User: The target is a bacterial nucleoid DNA-binding protein from Mycoplasmopsis synoviae, or possibly one domain of it.

Target sequence: MTKTEFIKAVSDKTGLTVGELNRVFDGFVYVLQEQLVAGEKVQLSNLGIFDVATRAERTIKNHFTGKEQVVAAKKVVKYKPSKYLTDVVNE

The starting design is an 88-residue minibinder: HSPAYNQLLLDLFSDLMFYLLKSKDISELRNIFRELMAAVEGAKSEEEFVASAERIAKKYENSKNPDVREYVKMMKKFIAEYKKKKAQ

This is the structural model for those sequences.
């Protein structure tokens, strides 16, 4: 299901126009991005939790050459599904 | 926009969509959606939007539709949380 198909499905269920829903959806995504960039957790009830974690810098060793290589620290986006969604797909 | 404001917007619209999808009579909930969208688009500041959201909450607080009354209760909660964060 594409974004366009998803928006149409919501439009059919609510009577809101696809134009209205696209504007809100795009705003939703933009605001979510701003929160994650700021390091803020986003909790959306029946959907789940969006968060950012940092994978620490580490040194790994190549077993064939014996050389060490530094892997830089990196931010990772995490999503924890709600219990509601987990229960729904297992019903 | 501030983190508190961004959270307020996410809470208001995500909860409203939930009520729009579960309720049997959604006419007033659609009106609230359109009024909130107009308020976001027209507001010159976070404070101006919040004033509009409070006016919308008051407009619908005595609705005969229990789902509308519940959503308005949630609106007031989210606005209060915003104000608490901004005062810190």
């Amino acid at each position: 299901m594409t974004k366009t198909e998803f928006i149409k499905a919501v439009s059919d269920k609510t009577g809101l126009t696809v134009g209205e829903l696209n504007r809100v959806f795009d705003g939703f995504v933009y605001v979510l991005q701003e929160q994650l960039v700021a390091g803020e957790k986003v909790q959306l009830s029946n959907l789940g939790i969006f968060d950012v974690a940092t994978r620490a810098e580490r040194t790994i060793k190549n077993h064939f050459t014996g050389k060490e290589q530094v892997v830089a620290a990196k931010k990772v986006v995490k999503y924890k599904p709600s219990k509601y969604l987990t229960d729904v797909v297992n019903e | 926009h501030s983190p508190a404001y961004n959270q307020l917007l996410l809470d208001l619209f995500s909860d409203l969509m939930f009520y729009l999808l579960k309720s049997k009579d959604i006419s007033e909930l659609r009106n609230i959606f359109r009024e909130l969208m107009a308020a976001v688009e027209g507001a010159k500041s976070e404070e101006e939007f919040v004033a509009s959201a409070e006016r919308i909450a008051k407009k619908y607080e005595n609705s005969k539709n229990p789902d509308v009354r519940e959503y308005v209760k949630m609106m007031k909660k989210f606005i209060a949380e915003y104000k608490k964060k901004k005062a810190q």

What is the site like?

Advisor: The target offers a nonpolar patch running from L16 through V24 and F28 to V31, with charged E20 and R23 alongside. Binder helices 1 and 2 lie against it. Every structure and binding change here is a computer prediction, with nothing measured. Each variant is compared with the incumbent, the best design so far.

User: What do F13Y and L21F do together?

Advisor: In binder helix 1, F13 rests on target V24, and L21 on target K13 and T14. Predicted affinity is lower, with no reliable placement of the binder. The added hydroxyl or the bulkier ring may fit poorly, but their effects cannot be separated.

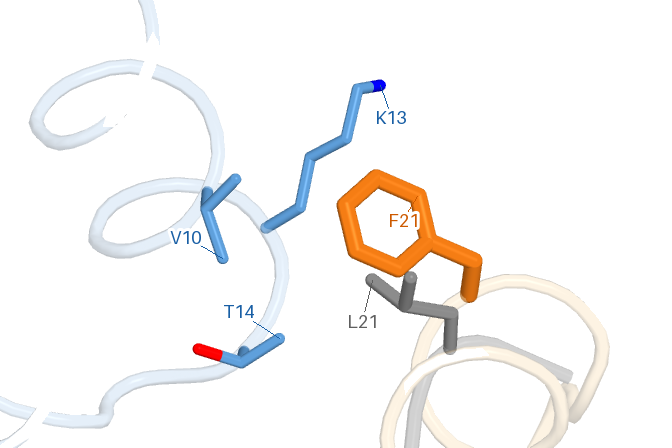
L21F near target V10, K13 and T14, with the old side chain gray, the new one orange and target residues blue. Here and below, any dashes link polar atoms that lie close in one sampled model; the text follows the consensus of the predictions, so the two can differ.

User: What about Q7V, F13T and M17I, all in helix 1?

Advisor: Beside F13's contact with target V24, Q7 only grazes the target around Q35, and M17 around L16. Predicted binding is about unchanged, so the incumbent stays. T13 nearly loses target V24 while I17 picks it up, and V7 meets target Q35 as binder P3 lets go. Gains and losses may cancel.

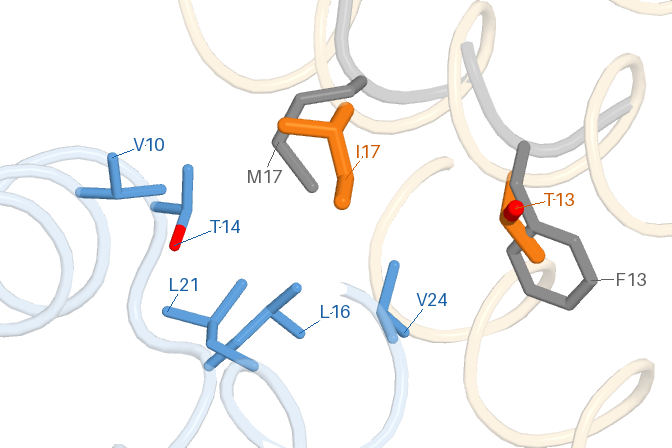
M17I and F13T near target L16, L21 and V24.

User: And F18H, F33L and M37F?

Advisor: F18 brushes target N46. In helix 2, F33 covers target L16 and V24, and M37 lies on target R23 and V24. This variant comes out far behind in the prediction, without a dependable pose. Reshaping two neighbors over target V24 could spoil the fit, though H18 may contribute.

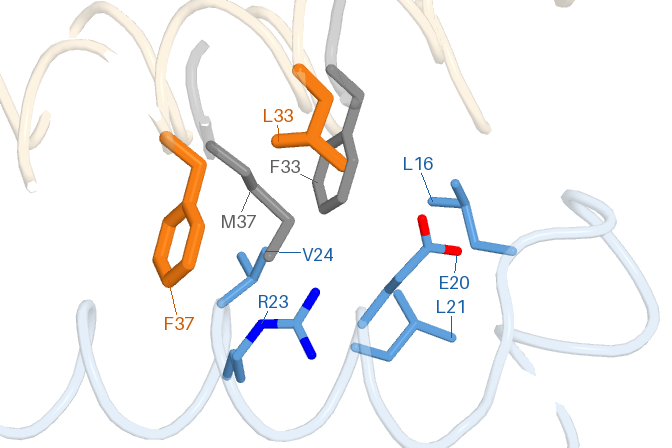
F33L and M37F near target L16, R23 and V24.

User: How do N6G, L21I and R34Q fare?

Advisor: N6 touches target V31 and Q35 and hydrogen-bonds to target E34. L21 sits on target K13 and T14, and R34 forms a salt bridge with target E20. The swaps are expected to reduce affinity, and the pose is uncertain. Glycine removes a side chain and glutamine a charge, and either could matter.

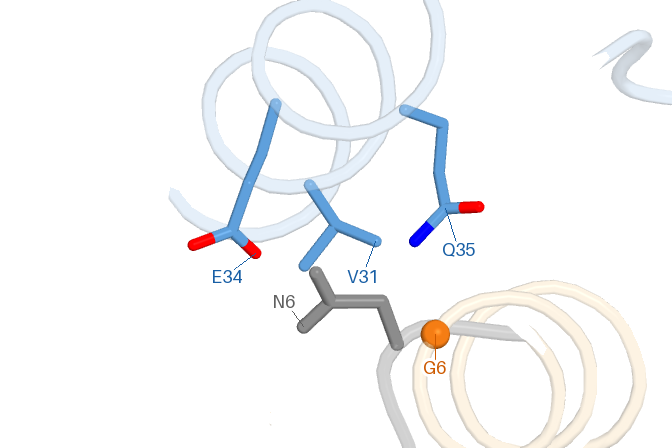
N6G near target V31, E34 and Q35.

User: Suppose helix 1 takes P3G, N6D and S14E?

Advisor: P3 touches target E40 and makes a backbone hydrogen bond to target Q35, N6 bonds to target E34, and S14 skims target F28 and L44. Predicted binding is weaker. E14 gains hydrogen bonds to the target backbone at S45 and N46, but G3 makes little contact and D6 puts a negative charge beside target E34. Those costs probably outweigh the gain.

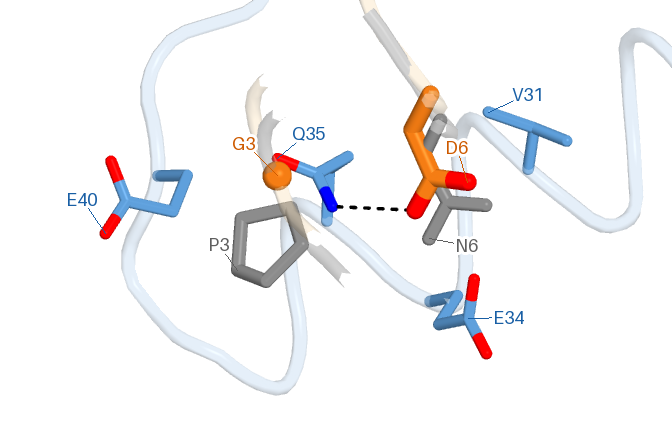
N6D and P3G near target V31, E34, Q35 and E40.

User: What happens with L21H and M37Q?

Advisor: L21 leans on target K13 and T14, and M37 on target R23 and V24. The pair is predicted to destabilize the complex greatly, leaving no trustworthy pose. Both swaps make a nonpolar contact more polar, a plausible cause.

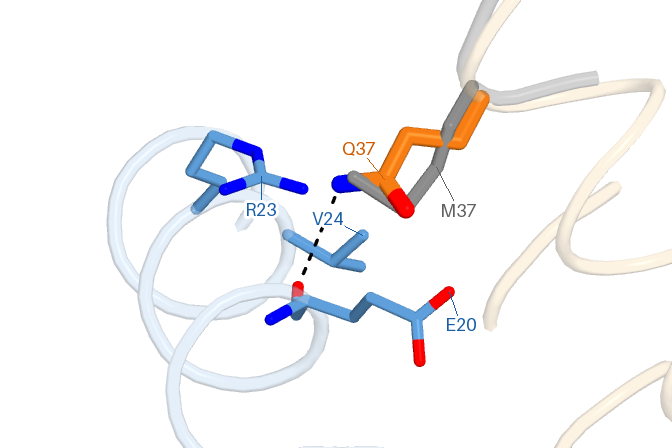
M37Q near target E20, R23 and V24.

User: How about I26L, P66K and M74K?

Advisor: I26, in helix 2, touches target T14, while P66 and M74, in helix 4, have no lasting target contact. Predicted affinity is higher, and this variant becomes the incumbent. L26 keeps target T14, the lysines stay off the interface, and binder L10 now reaches target V42. A subtle repositioning is possible, but no single swap can take the credit.

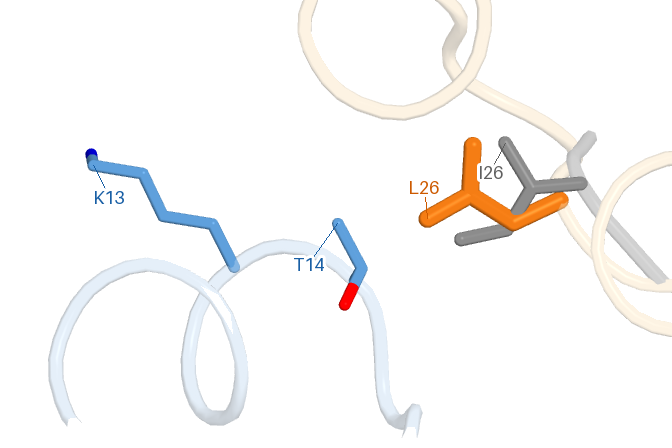
I26L near target K13 and T14.

User: What do F33S and M37K do to that incumbent?

Advisor: F33 covers target L16 and V24, and M37 now spans target E20, R23 and V24. Predicted binding is much weaker, and the binder has no clear position. Serine likely leaves the nonpolar patch uncovered, while lysine may be repelled by target R23.

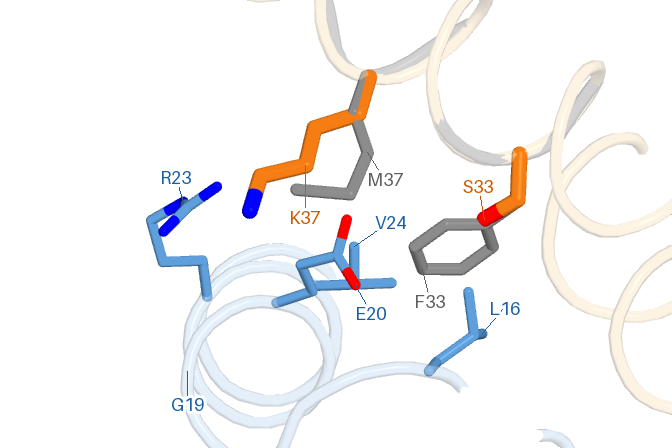
M37K and F33S, laid onto the incumbent's pose, near target L16, E20, R23 and V24.

User: And R34H alone?

Advisor: R34 lies against target E20 and pairs with its charge. The variant comes out behind in the prediction. H34 hydrogen-bonds to target E20, but the salt bridge is gone, and a short, mostly neutral side chain probably cannot make up for it.

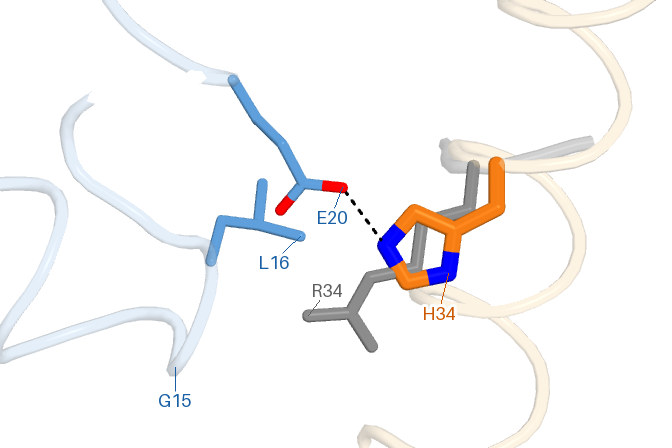
R34H near target G15, L16 and E20.

User: What does L10K do?

Advisor: L10, in helix 1, nestles among target F28, V31 and V42. The swap is expected to reduce affinity sharply, and no credible pose emerges. Burying a charge among these nonpolar side chains is probably costly.

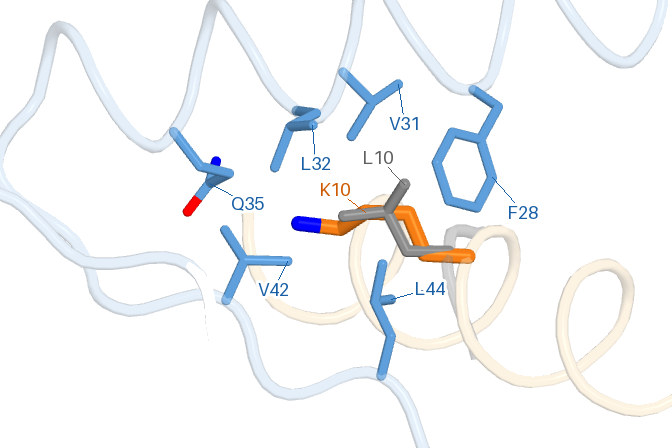
L10K near target F28, V31, L32 and V42.

User: How does R30H fare?

Advisor: R30, in helix 2, hydrogen-bonds to the backbone of target T14 and lies along target G15 and L16. Predicted affinity is far lower. Yet H30 keeps those contacts, and although binder L10 loses target V42, other contacts form. The contacts do not explain so large a drop.

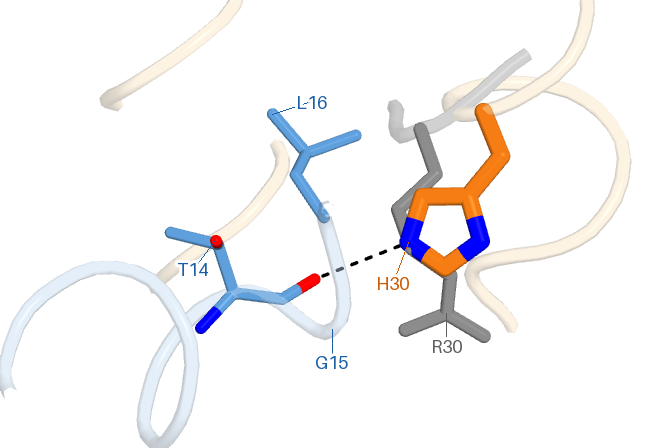
R30H near target T14, G15 and L16.

User: What about F49M and E70M?

Advisor: F49 is in helix 3 and E70 in helix 4, and neither holds any target contact. The pair is predicted to stabilize the complex and is carried forward. Neither methionine joins the interface, but binder L10 adds target L32. Any benefit is presumably indirect, perhaps through how the binder's helices settle.

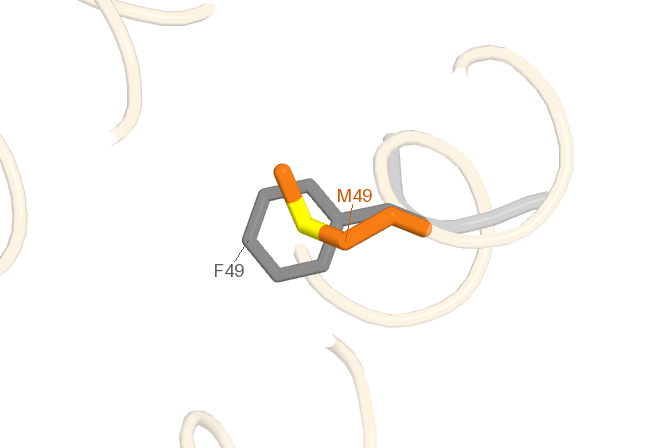
F49M, with no target residue close enough to be drawn.

User: Then P3K, L10T and F18I?

Advisor: P3 meets target Q35 and E40, L10 sits among target F28, V31, L32 and V42, and F18 rests on target N46. The prediction puts this variant far behind, with its pose unresolved. Small, polar threonine may underfill the pocket around L10, though the other swaps could share the blame.

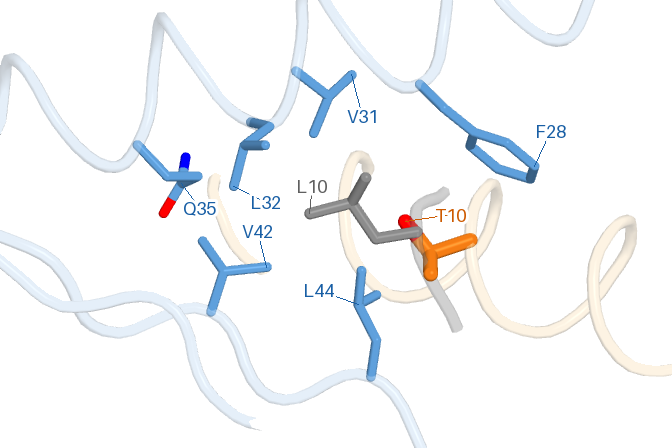
L10T near target F28, V31, L32 and V42.

User: What does R34K change?

Advisor: R34 still has its salt bridge to target E20. Predicted binding is much weaker. K34 touches target E20 without forming the bridge, and binder L10 loses target L32. Positive charge alone seems insufficient, so arginine's reach and broad tip may matter. Why lysine costs more than histidine is unclear.

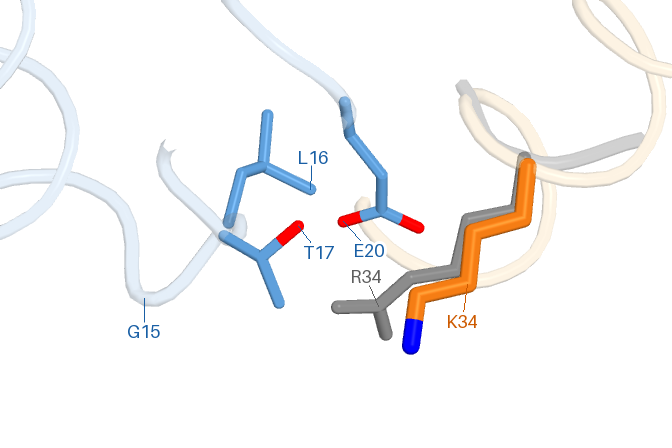
R34K near target L16, T17 and E20.

User: And L20K?

Advisor: L20, in helix 1, only brushes target T14 and L16. The swap is predicted to destabilize the complex severely, with no convincing pose. Such light contacts hardly account for that, but a charge here might disturb the nonpolar interface or the binder's own packing.

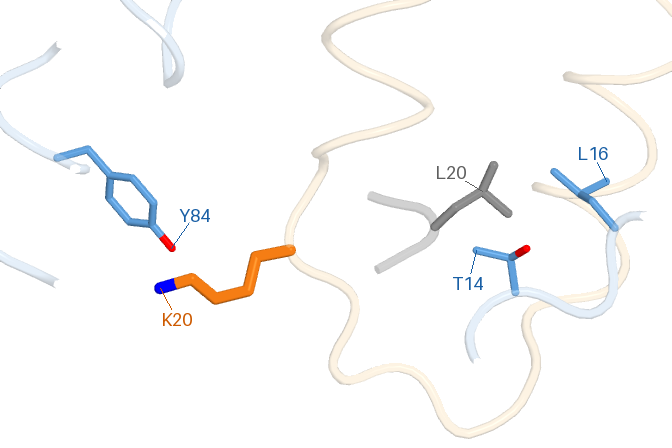
L20K, laid onto the incumbent's pose, near target T14, L16 and Y84.

User: How does E41H do?

Advisor: E41, in helix 2, makes a salt bridge with target R23. Predicted affinity is lower. H41 keeps no regular target contact, and binder M37 slips off target E20. Losing the charge pair is the likely reason.

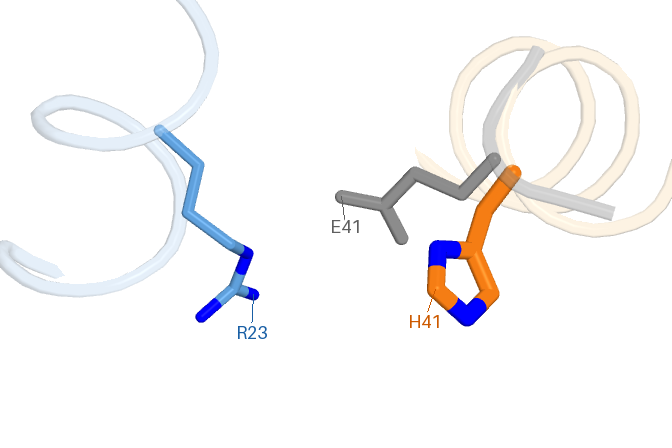
E41H near target R23.

User: What about L20F with M37E?

Advisor: L20 grazes target T14 and L16, while M37 spans target E20, R23 and V24. Together the swaps are expected to reduce affinity. F20 packs more closely, though binder L21 loses target T14. E37 bridges to target R23, but binder E41 loses its own bridge there, and E37 sits near the like charge of target E20. The likely result is one bridge traded for another, with added repulsion.

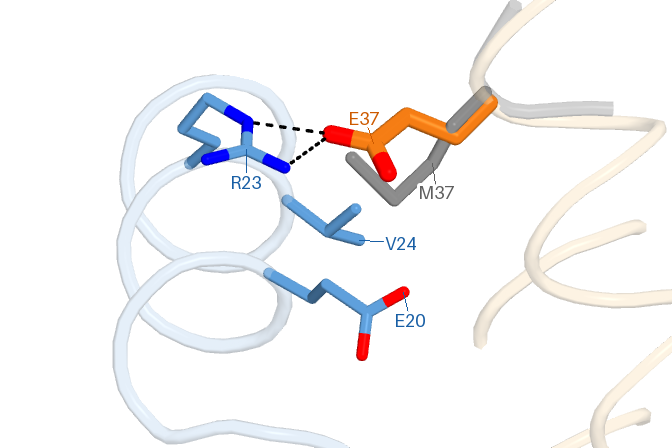
M37E near target E20, R23 and V24.

User: And L10Y, F33N and E41D?

Advisor: L10 fills the pocket by target F28 and V31, F33 covers target L16 and V24, and E41 pairs with target R23. Predicted binding is far weaker, and the placement is unreliable. Tyrosine may crowd the pocket, asparagine may cover the patch poorly, and aspartate may fall short, but none is tested alone.

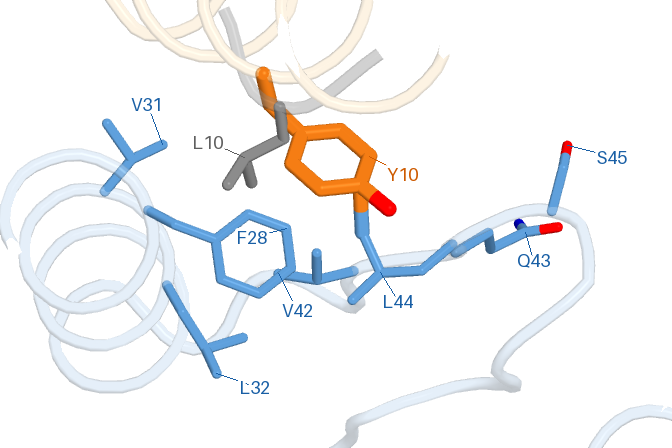
L10Y near target F28, V31, L32, V42 and L44.

User: What does D11S do?

Advisor: D11, in helix 1, makes only glancing contact with target Q43. The swap is expected to enhance affinity and is kept. S11 just skims target Q43 and L44, so new contacts explain little. Removing a charge from the edge of the interface may make it cheaper to bury.

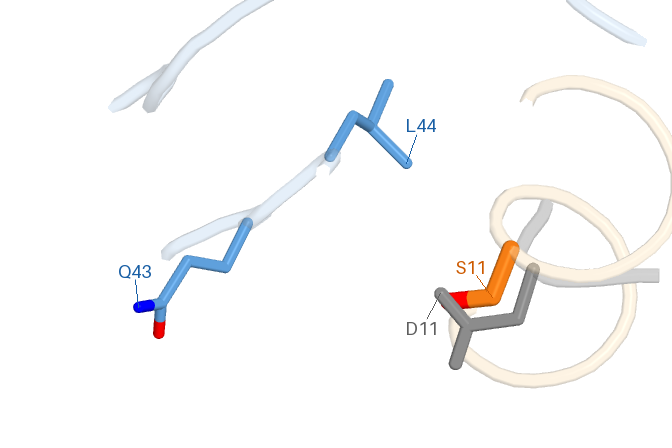
D11S near target Q43 and L44.

User: Which design is best overall?

Advisor: The one carrying D11S, I26L, F49M, P66K, E70M and M74K: HSPAYNQLLLSLFSDLMFYLLKSKDLSELRNIFRELMAAVEGAKSEEEMVASAERIAKKYENSKNKDVRMYVKKMKKFIAEYKKKKAQ

It comes out far ahead of the start in the prediction, with a confidently modelled interface. The main starting contacts largely survive. Binder Q7 also hydrogen-bonds to the backbone of target Q43, S14 rests on target F28 and L44, and F18 on target N46 and Y84.

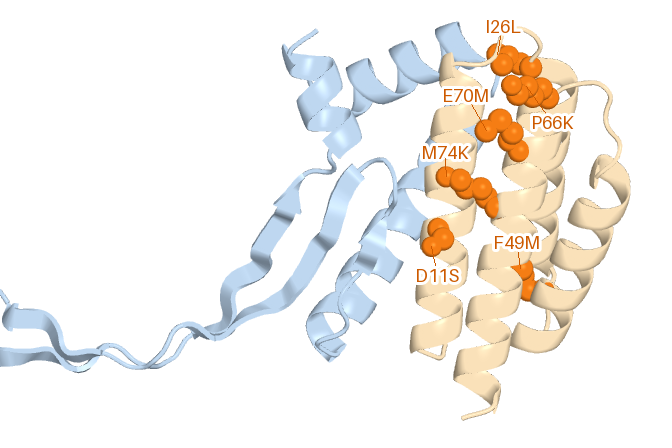
The final complex, with the target pale blue, the binder pale orange and side chains that differ from the start as orange spheres.

User: So what does this target want from a binder?

Advisor: The predictions favor a nonpolar center, with binder L10 among target F28, V31, L32 and V42, F13, F33 and M37 around target V24, and leucines at 21 and 26 against target T14. The evidence is most direct for L10, since the others change only in combinations.

Around that center, they favor binder R30 at the target T14 backbone, R34 paired with target E20, and E41 paired with target R23. A small, neutral serine suits binder position 11, and neutral N6 appears to suit target E34.

They disfavor lysine at binder positions 10, 20 and 34, histidine at 30, 34 and 41, and, less certainly, polar replacements over the nonpolar patch or acids close to target E20 and E34. Swaps away from the interface can also improve predicted binding, for reasons the contacts leave open.